Researcher: The site on this AMP-binding enzyme from Erwinia amylovora combines a glutamate-bearing helix, an exposed strand edge and a patch of leucines. How can a nanobody satisfy charge, backbone hydrogen bonding and nonpolar packing at once?

Target: RNDDQVKIRGFRIEPGEIAACLGEHPEVREAAVIARTQHGEPQLLAYVVTQQPLEDLASVLRTFLADRLPAYMIPAAYIALAQLPLTANGKLDRRALPEPDDSAFARSAFEA

Starting nanobody, numbered sequentially: QVQLQESGGGLVQAGGSLRLSCAASGTIDSISIMGWYRQAPGKERELVASITRGGRTYYADSVKGRFTISRDNAKNTVYLQMNSLKPEDTAVYYCAVIGILSGLTFRNSRYWGQGTQVTVSS

Here is the predicted structure of the unmutated complex.
Amino acid sequence: RNDDQVKIRGFRIEPGEIAACLGEHPEVREAAVIARTQHGEPQLLAYVVTQQPLEDLASVLRTFLADRLPAYMIPAAYIALAQLPLTANGKLDRRALPEPDDSAFARSAFEA
Amino acid sequence: QVQLQESGGGLVQAGGSLRLSCAASGTIDSISIMGWYRQAPGKERELVASITRGGRTYYADSVKGRFTISRDNAKNTVYLQMNSLKPEDTAVYYCAVIGILSGLTFRNSRYWGQGTQVTVSS
């Protein structure tokens, strides 16, 4: 059963595997990854709880994952939370997850 | 709940080898990161090596090149091969769960074995 599995550009992706890889980072205490439609396209969003606030969170974690995962598994956005929201059943409460703002995305210097 | 059972400790001469094993039982499908810690008398417990379900490893600088961690996911067992042992490796070695994955969420979570003594004589 793969009701947590998502498809992006024809690839079947297990978001839990991305979350586990994020957890290898020494600053990451908790992580969850979901797919959410942004501007008409499904995108991977990472929500993390860190040991301490990380400056430039998106760039730090994207670089960390790029050495470990293929490009199609790299989340587009990274959002820091004080805690991951859970339902009464202990599952991730996706409705309580905030939408990313512009700072959650890694910026390209060439887009200016 | 996760239960951890270590084995393989003992007494060995400097330069010798030992292989530690740790079998996990209980809610084992959620275990993402396992590892070995050690604690010498009068010192803090320190991470020696860790391994993810996917096989990615970490080693403390003091053991790099001498210790190898490995994992058999089918048996939910982690191993620590310790070669070229030195007296300063003498410690109680603890198997640990370091992180769990529950559905979409990863969490740091610490479960400890009871420990196994490794003594390296000079």
């Amino acid at each position: 059963r793969n009701d947590d599995q998502v498809k992006i550009r024809g690839f079947r992706i297990e978001p839990g595997e991305i979350a586990a890889c994020l957890g290898e980072h020494p600053e990451v205490r908790e992580a969850a990854v979901i797919a959410r439609t942004q501007h008409g396209e499904p995108q991977l969003l990472a929500y993390v709880v860190t040991q301490q606030p990380l400056e430039d969170l998106a760039s730090v974690l994207r670089t960390f994952l790029a050495d470990r995962l293929p490009a199609y598994m790299i989340p587009a956005a990274y959002i820091a939370l004080a805690q991951l929201p859970l339902t009464a059943n202990g599952k991730l409460d996706r409705r309580a997850l905030p939408e990313p703002d512009d700072s959650a995305f890694a910026r390209s210097a060439f887009e200016a | 709940q996760v239960q951890l059972q270590e084995s393989g400790g003992g007494l060995v001469q400097a330069g010798g080898s030992l292989r530690l094993s740790c079998a996990a039982s209980g809610t084992i499908d959620s275990i993402s990161i396992m590892g070995w810690y050690r604690q010498a008398p009068g010192k803090e417990r320190e991470l020696v090596a860790s391994i993810t379900r996917g096989g990615r490893t970490y080693y403390a600088d003091s053991v790099k090149g001498r210790f190898t961690i490995s994992r058999d996911n089918a048996k939910n067992t982690v191993y620590l091969q310790m070669n070229s042992l030195k007296p300063e490796d003498t410690a109680v070695y603890y198997c640990a769960v370091i992180g769990i994955l529950s559905g979409l969420t990863f969490r740091n979570s610490r479960y400890w074995g009871q420990g196994t003594q490794v003594t390296v004589s000079s």

Modeller: Every structure and outcome here is computed, not measured. Each design edits the template, the best binder so far.

Researcher: Does Leu101→Phe in CDR3 reduce binding?

Modeller: Yes, predicted binding falls sharply. Leu101 rests on target Gly16, whereas the Phe design finds no reliable pose. The ring may be too bulky so close to the helix backbone.

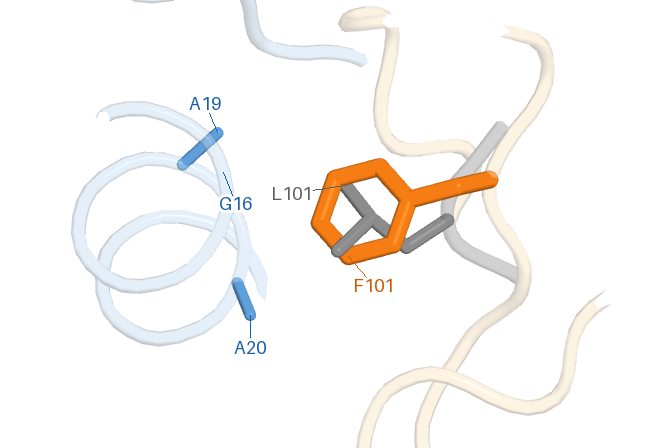
Leu101→Phe beside target Gly16, Ala19 and Ala20, with the old side chain gray, the new orange and the target blue. These views use one predicted model apiece and draw its polar contacts as dashes; the text follows the consensus of the predictions, so the two can differ.

Researcher: How does Arg107→Tyr, also in CDR3, affect binding strength?

Modeller: Predicted strength decreases. Tyr lies against target Glu30 as Arg does, but lacks the complementary charge, which may matter. The salt bridge from binder Arg56 to target Glu24 also disappears.

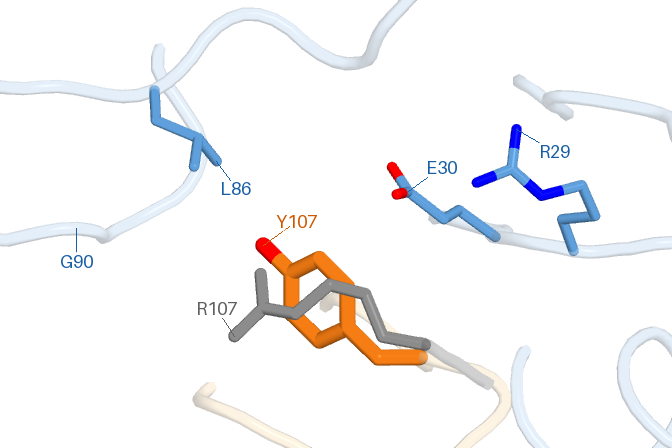
Arg107→Tyr near target Arg29, Glu30 and Leu86.

Researcher: What is the net effect of Arg107→Glu?

Modeller: A large predicted loss, with no dependable pose. An acid beside target Glu30 probably brings repulsion, which would explain why it fares worse than neutral Tyr.

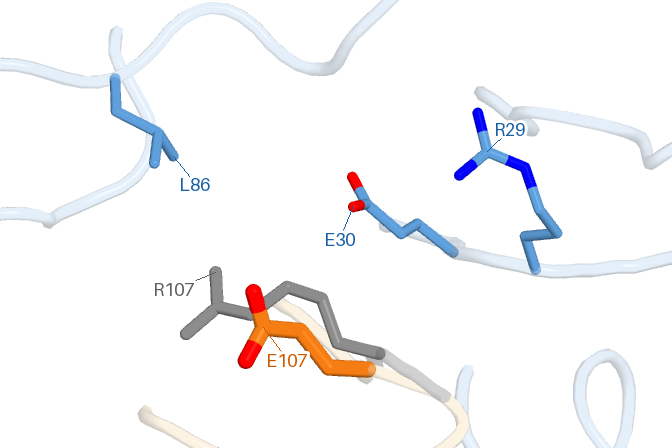
Arg107→Glu near target Arg29, Glu30 and Leu86.

Researcher: Suppose Ile98→Gly, Phe106→Tyr and Arg107→Asp come together in CDR3. What happens?

Modeller: Predicted binding drops steeply, and the pose becomes uncertain. In the template, Ile98 has no stable contact, while Phe106 covers target Ala19, Ala20 and Gly23 and forms a backbone hydrogen bond with Ala31. Another acid near Glu30 is suspect, but the edits cannot be separated.

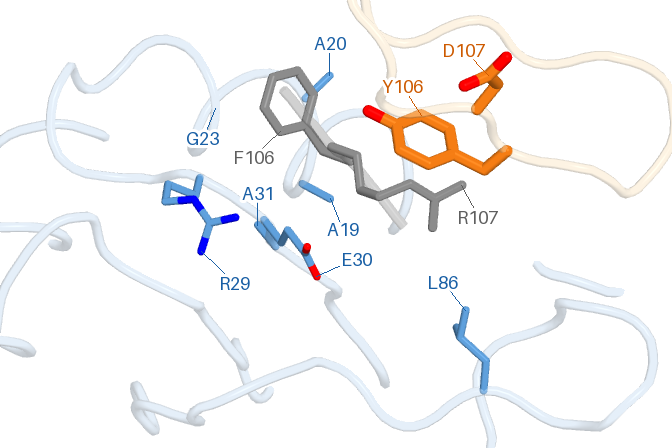
Phe106→Tyr and Arg107→Asp, laid onto the earlier pose, near target Gly23, Glu30 and Ala31.

Researcher: Does a design with Ser32→Asn, Arg56→Pro and Phe106→Trp bind less well?

Modeller: Yes, far less well in the prediction, without a credible pose. Ser32 in CDR1 only grazes target Ala20. Pro in CDR2 cannot keep the salt bridge to Glu24, and Trp may crowd the helix, so several causes are possible.

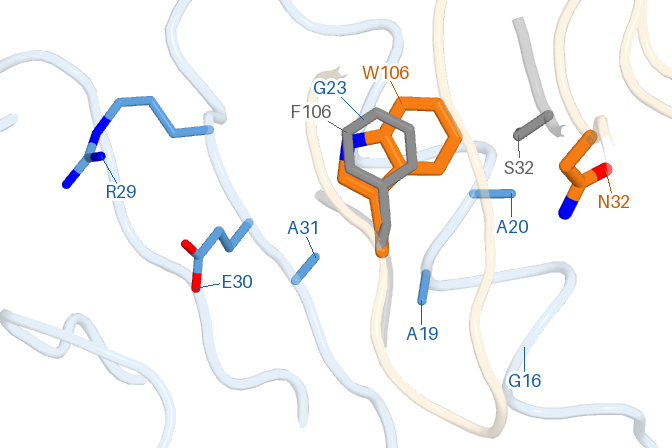
Phe106→Trp and Ser32→Asn near target Ala19, Ala20 and Gly23.

Researcher: Would Arg56→Gly, Thr105→Ser and Phe106→Val be a step backward?

Modeller: Yes, a long one by prediction, and no pose is trustworthy. All three shrink side chains that touch the target, including Thr105 on Leu84 and Leu92. Together they probably leave too little contact.

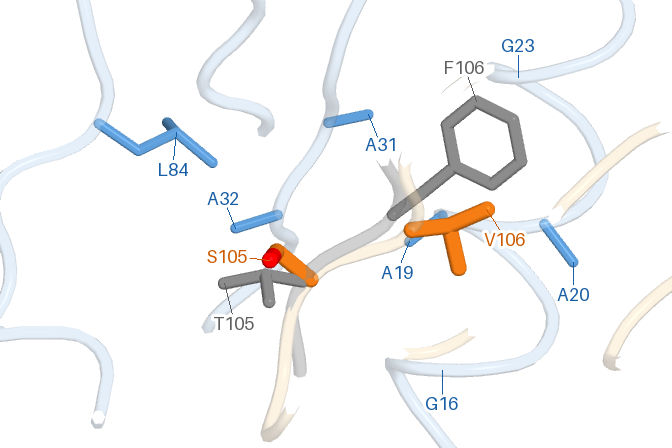
Phe106→Val and Thr105→Ser near target Ala19, Gly23 and Leu84.

Researcher: Does Thr52→Lys in CDR2 weaken binding?

Modeller: Yes, it is predicted to. Thr sits against target Glu24, while Lys merely brushes Glu17, Cys21 and Glu24. With no salt bridge forming, the charge apparently fails to repay the lost packing.

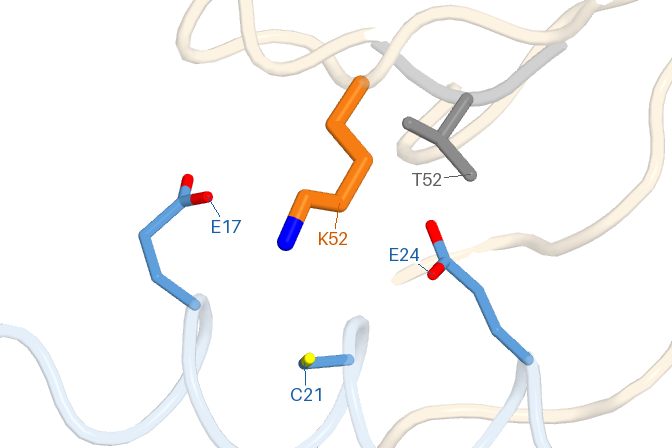
Thr52→Lys near target Glu17, Cys21 and Glu24.

Researcher: What is the impact of Ser32→Gly, Arg56→Glu and Phe106→Ser?

Modeller: Computed binding decreases greatly, with no convincing pose. An acid replaces the partner of target Glu24, and the ring over Ala19 and Ala20 is gone. Either could hurt, as could added flexibility in CDR1.

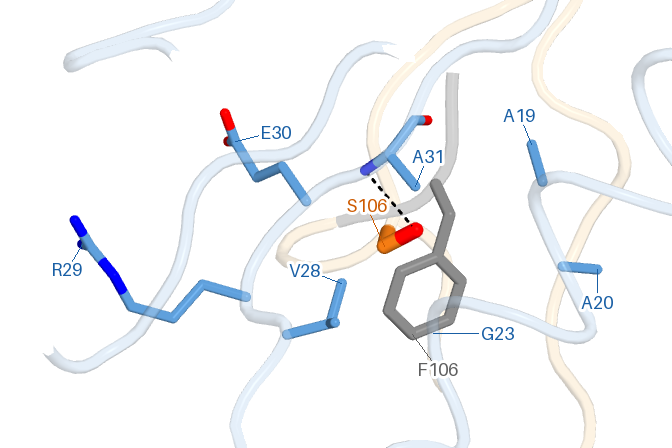
Phe106→Ser near target Ala19, Ala20 and Gly23.

Researcher: What is the net effect of Gly54→Arg, Gly99→Arg and Phe106→Tyr?

Modeller: A large predicted gain, making this the template. The binder shifts, and Arg54 in CDR2 forms a salt bridge with target Glu14, where Gly had no lasting contact. Position 99 has none before or after. Tyr106 keeps the backbone bond to Ala31 and lies along Gly23, Val28, Arg29 and Glu30.

Binder Ser50 and Thr52 gain hydrogen bonds to target Glu24 and Glu17, and Ile33 meets Cys21. These seem to outweigh losing the Arg56 bridge to Glu24 and the Leu101 contact with Gly16, though no single edit can claim the credit.

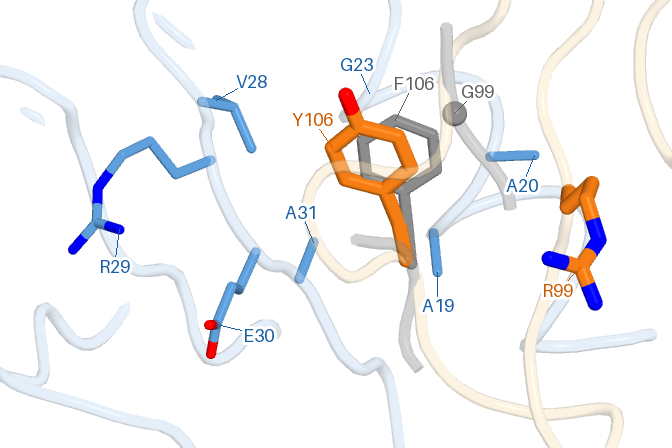
Phe106→Tyr and Gly99→Arg near target Gly23, Val28, Arg29 and Glu30.

Researcher: If Ser50→Thr, Gly103→His and Leu104→Ile are introduced, what happens?

Modeller: Predicted binding falls a long way, and the pose moves. Thr50 loses the hydrogen bond to target Glu24. The two CDR3 positions still touch only lightly, now around Leu92. The Arg54 bridge to Glu14 and the packing of Thr105 on Leu92 go too, suggesting a disturbance across the interface.

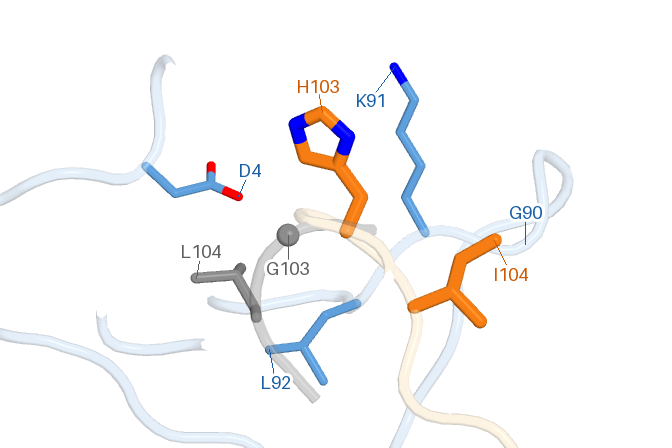
Leu104→Ile and Gly103→His near target Asp4, Lys91 and Leu92, with the old binder laid onto the new pose.

Researcher: Does the design with Tyr106→Val, Arg107→Tyr and Asn108→Tyr bind less well?

Modeller: Yes, the prediction is much weaker. In a shifted pose, Val106 moves to target Leu84, Leu86 and Leu92, which Thr105 no longer packs against. Tyr107 loses contact and Tyr108 takes over Glu30. Both backbone bonds to the strand, at Ala31 and Arg29, vanish, probably a heavy cost.

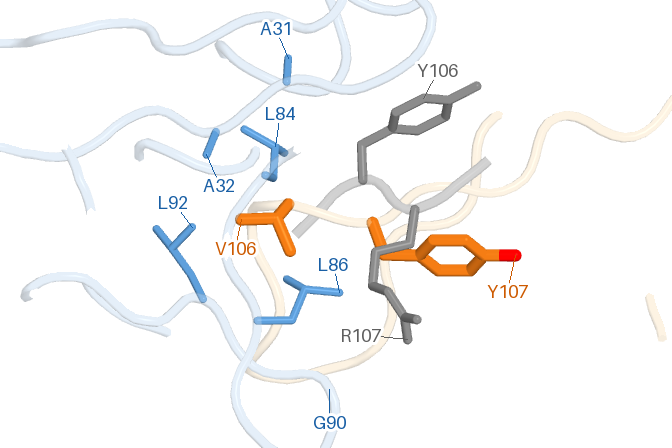
Tyr106→Val and Arg107→Tyr near target Leu84, Leu86 and Leu92, with the old binder laid onto the new pose.

Researcher: Would Gly103→Asp be a step backward?

Modeller: No, a predicted step forward, and it becomes the template. Gly only skims target Asp4 and Gly16, whereas Asp packs against Lys91 and Leu92 and hydrogen-bonds to the Leu92 backbone. Binder Ser102 gains a bond to Lys91, while Arg107 reaches Leu84 and bonds to the Gly90 backbone. A short acceptor near a lysine seems to anchor the loop.

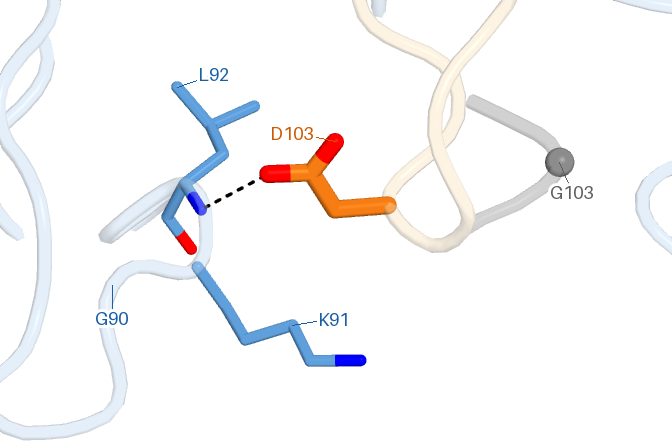
Gly103→Asp near target Gly90, Lys91 and Leu92, with the old binder laid onto the new pose.

Researcher: Do Thr105→Gly, Tyr106→Pro and Arg107→Pro reduce binding?

Modeller: Yes, severely in the model. Gly gives up firm packing on target Ala32, Leu84 and Leu92. Pro106 has no backbone NH, and the Ala31 bond is lost. Pro107 retains Glu30 but loses Gly90. Binder Asp103 trades its Lys91 and Leu92 anchors for a salt bridge to Arg94, apparently poor compensation.

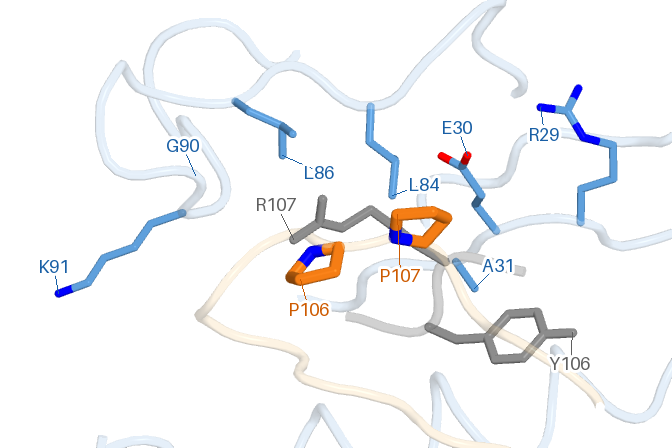
Arg107→Pro and Tyr106→Pro near target Glu30, Ala31 and Gly90.

Researcher: What does Leu104→Ile alone do to binding strength?

Modeller: Predicted strength decreases markedly. Leu packs on target Asp4, while Ile makes only scattered light contacts. Binder Thr105 loses Ala32 and Leu84, and Arg107 its bond to Gly90. Branching next to the backbone may distort the loop.

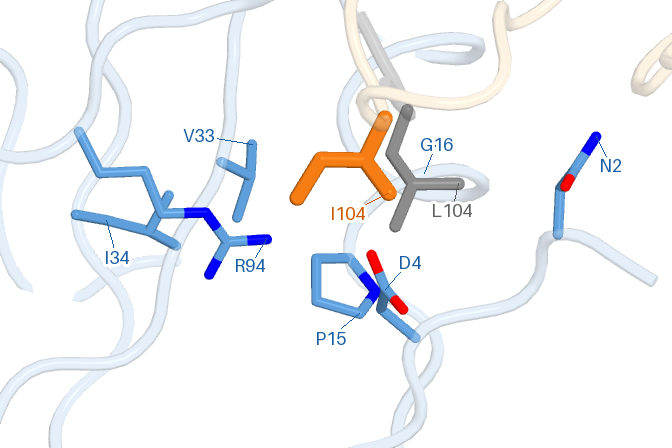
Leu104→Ile near target Asp4, Pro15 and Gly16.

Researcher: And the net effect of Ile98→Gly alone?

Modeller: A heavy predicted loss, leaving no reliable pose. In this template Ile98 covers target Ala20, Gly23 and Glu24. Gly removes that packing and may also loosen the base of CDR3.

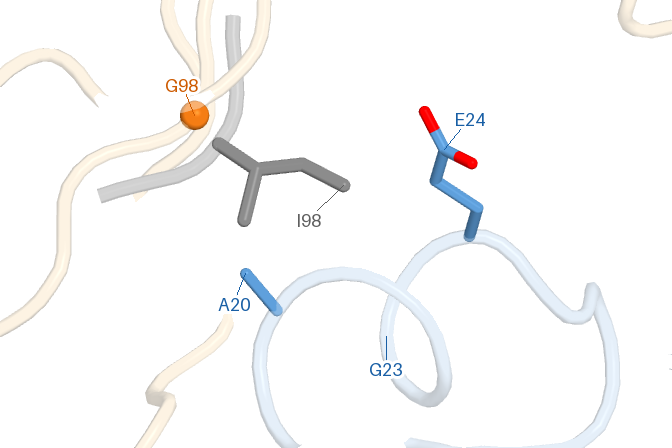
Ile98→Gly near target Ala20, Gly23 and Glu24.

Researcher: Suppose the edit is Tyr106→Gln. What happens?

Modeller: Predicted binding drops sharply. Gln holds no steady contact, losing the packing on target Gly23, Arg29 and Glu30 and the bond to Ala31. The ring probably helps seat the backbone against the strand.

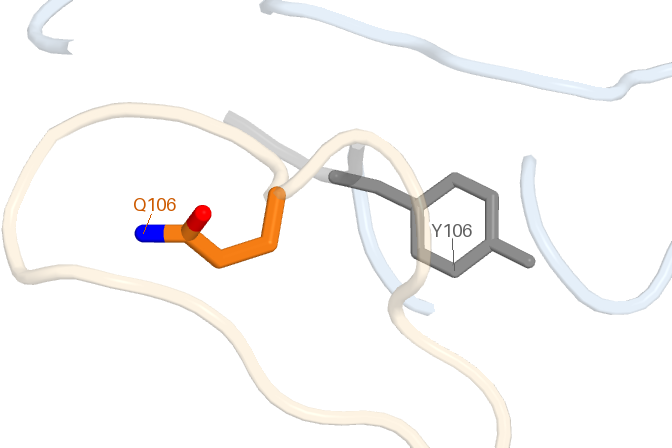
Tyr106→Gln, with the old binder laid onto the new pose and no target residue close enough to draw.

Researcher: Which design is best overall?

Modeller: The one carrying Gly54→Arg, Gly99→Arg, Gly103→Asp and Phe106→Tyr. Its modelled interface is confident, and it is predicted to bind far better than the start.

Final nanobody: QVQLQESGGGLVQAGGSLRLSCAASGTIDSISIMGWYRQAPGKERELVASITRRGRTYYADSVKGRFTISRDNAKNTVYLQMNSLKPEDTAVYYCAVIRILSDLTYRNSRYWGQGTQVTVSS

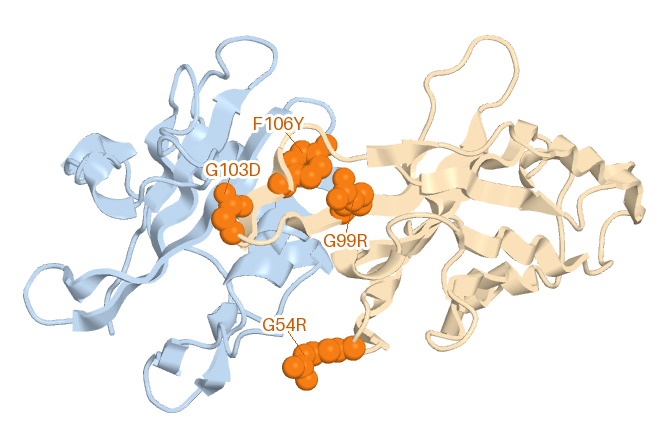
The final complex, with the target pale blue, the binder pale orange and the edited side chains as orange spheres.

Researcher: What does this target want from a binder?

Modeller: The predictions favor a CDR3 with Ile98 on the helix, Leu104 against target Asp4 and Thr105 on the leucine patch. They favor Asp103 beside target Lys91, Arg107 beside Glu30, and a Phe or Tyr ring at 106, with the backbones of 106 and 108 bonded to the strand edge. In CDR2, Arg54 and Arg56 end up paired with target Glu14 and Glu17, and little Ser50 bonds to Glu24, though none of these is tested alone.

Single edits argue against Gly at 98, Ile at 104, Gln at 106 and Glu or Tyr at 107, and, in the starting pose, against Lys at 52 and Phe at 101.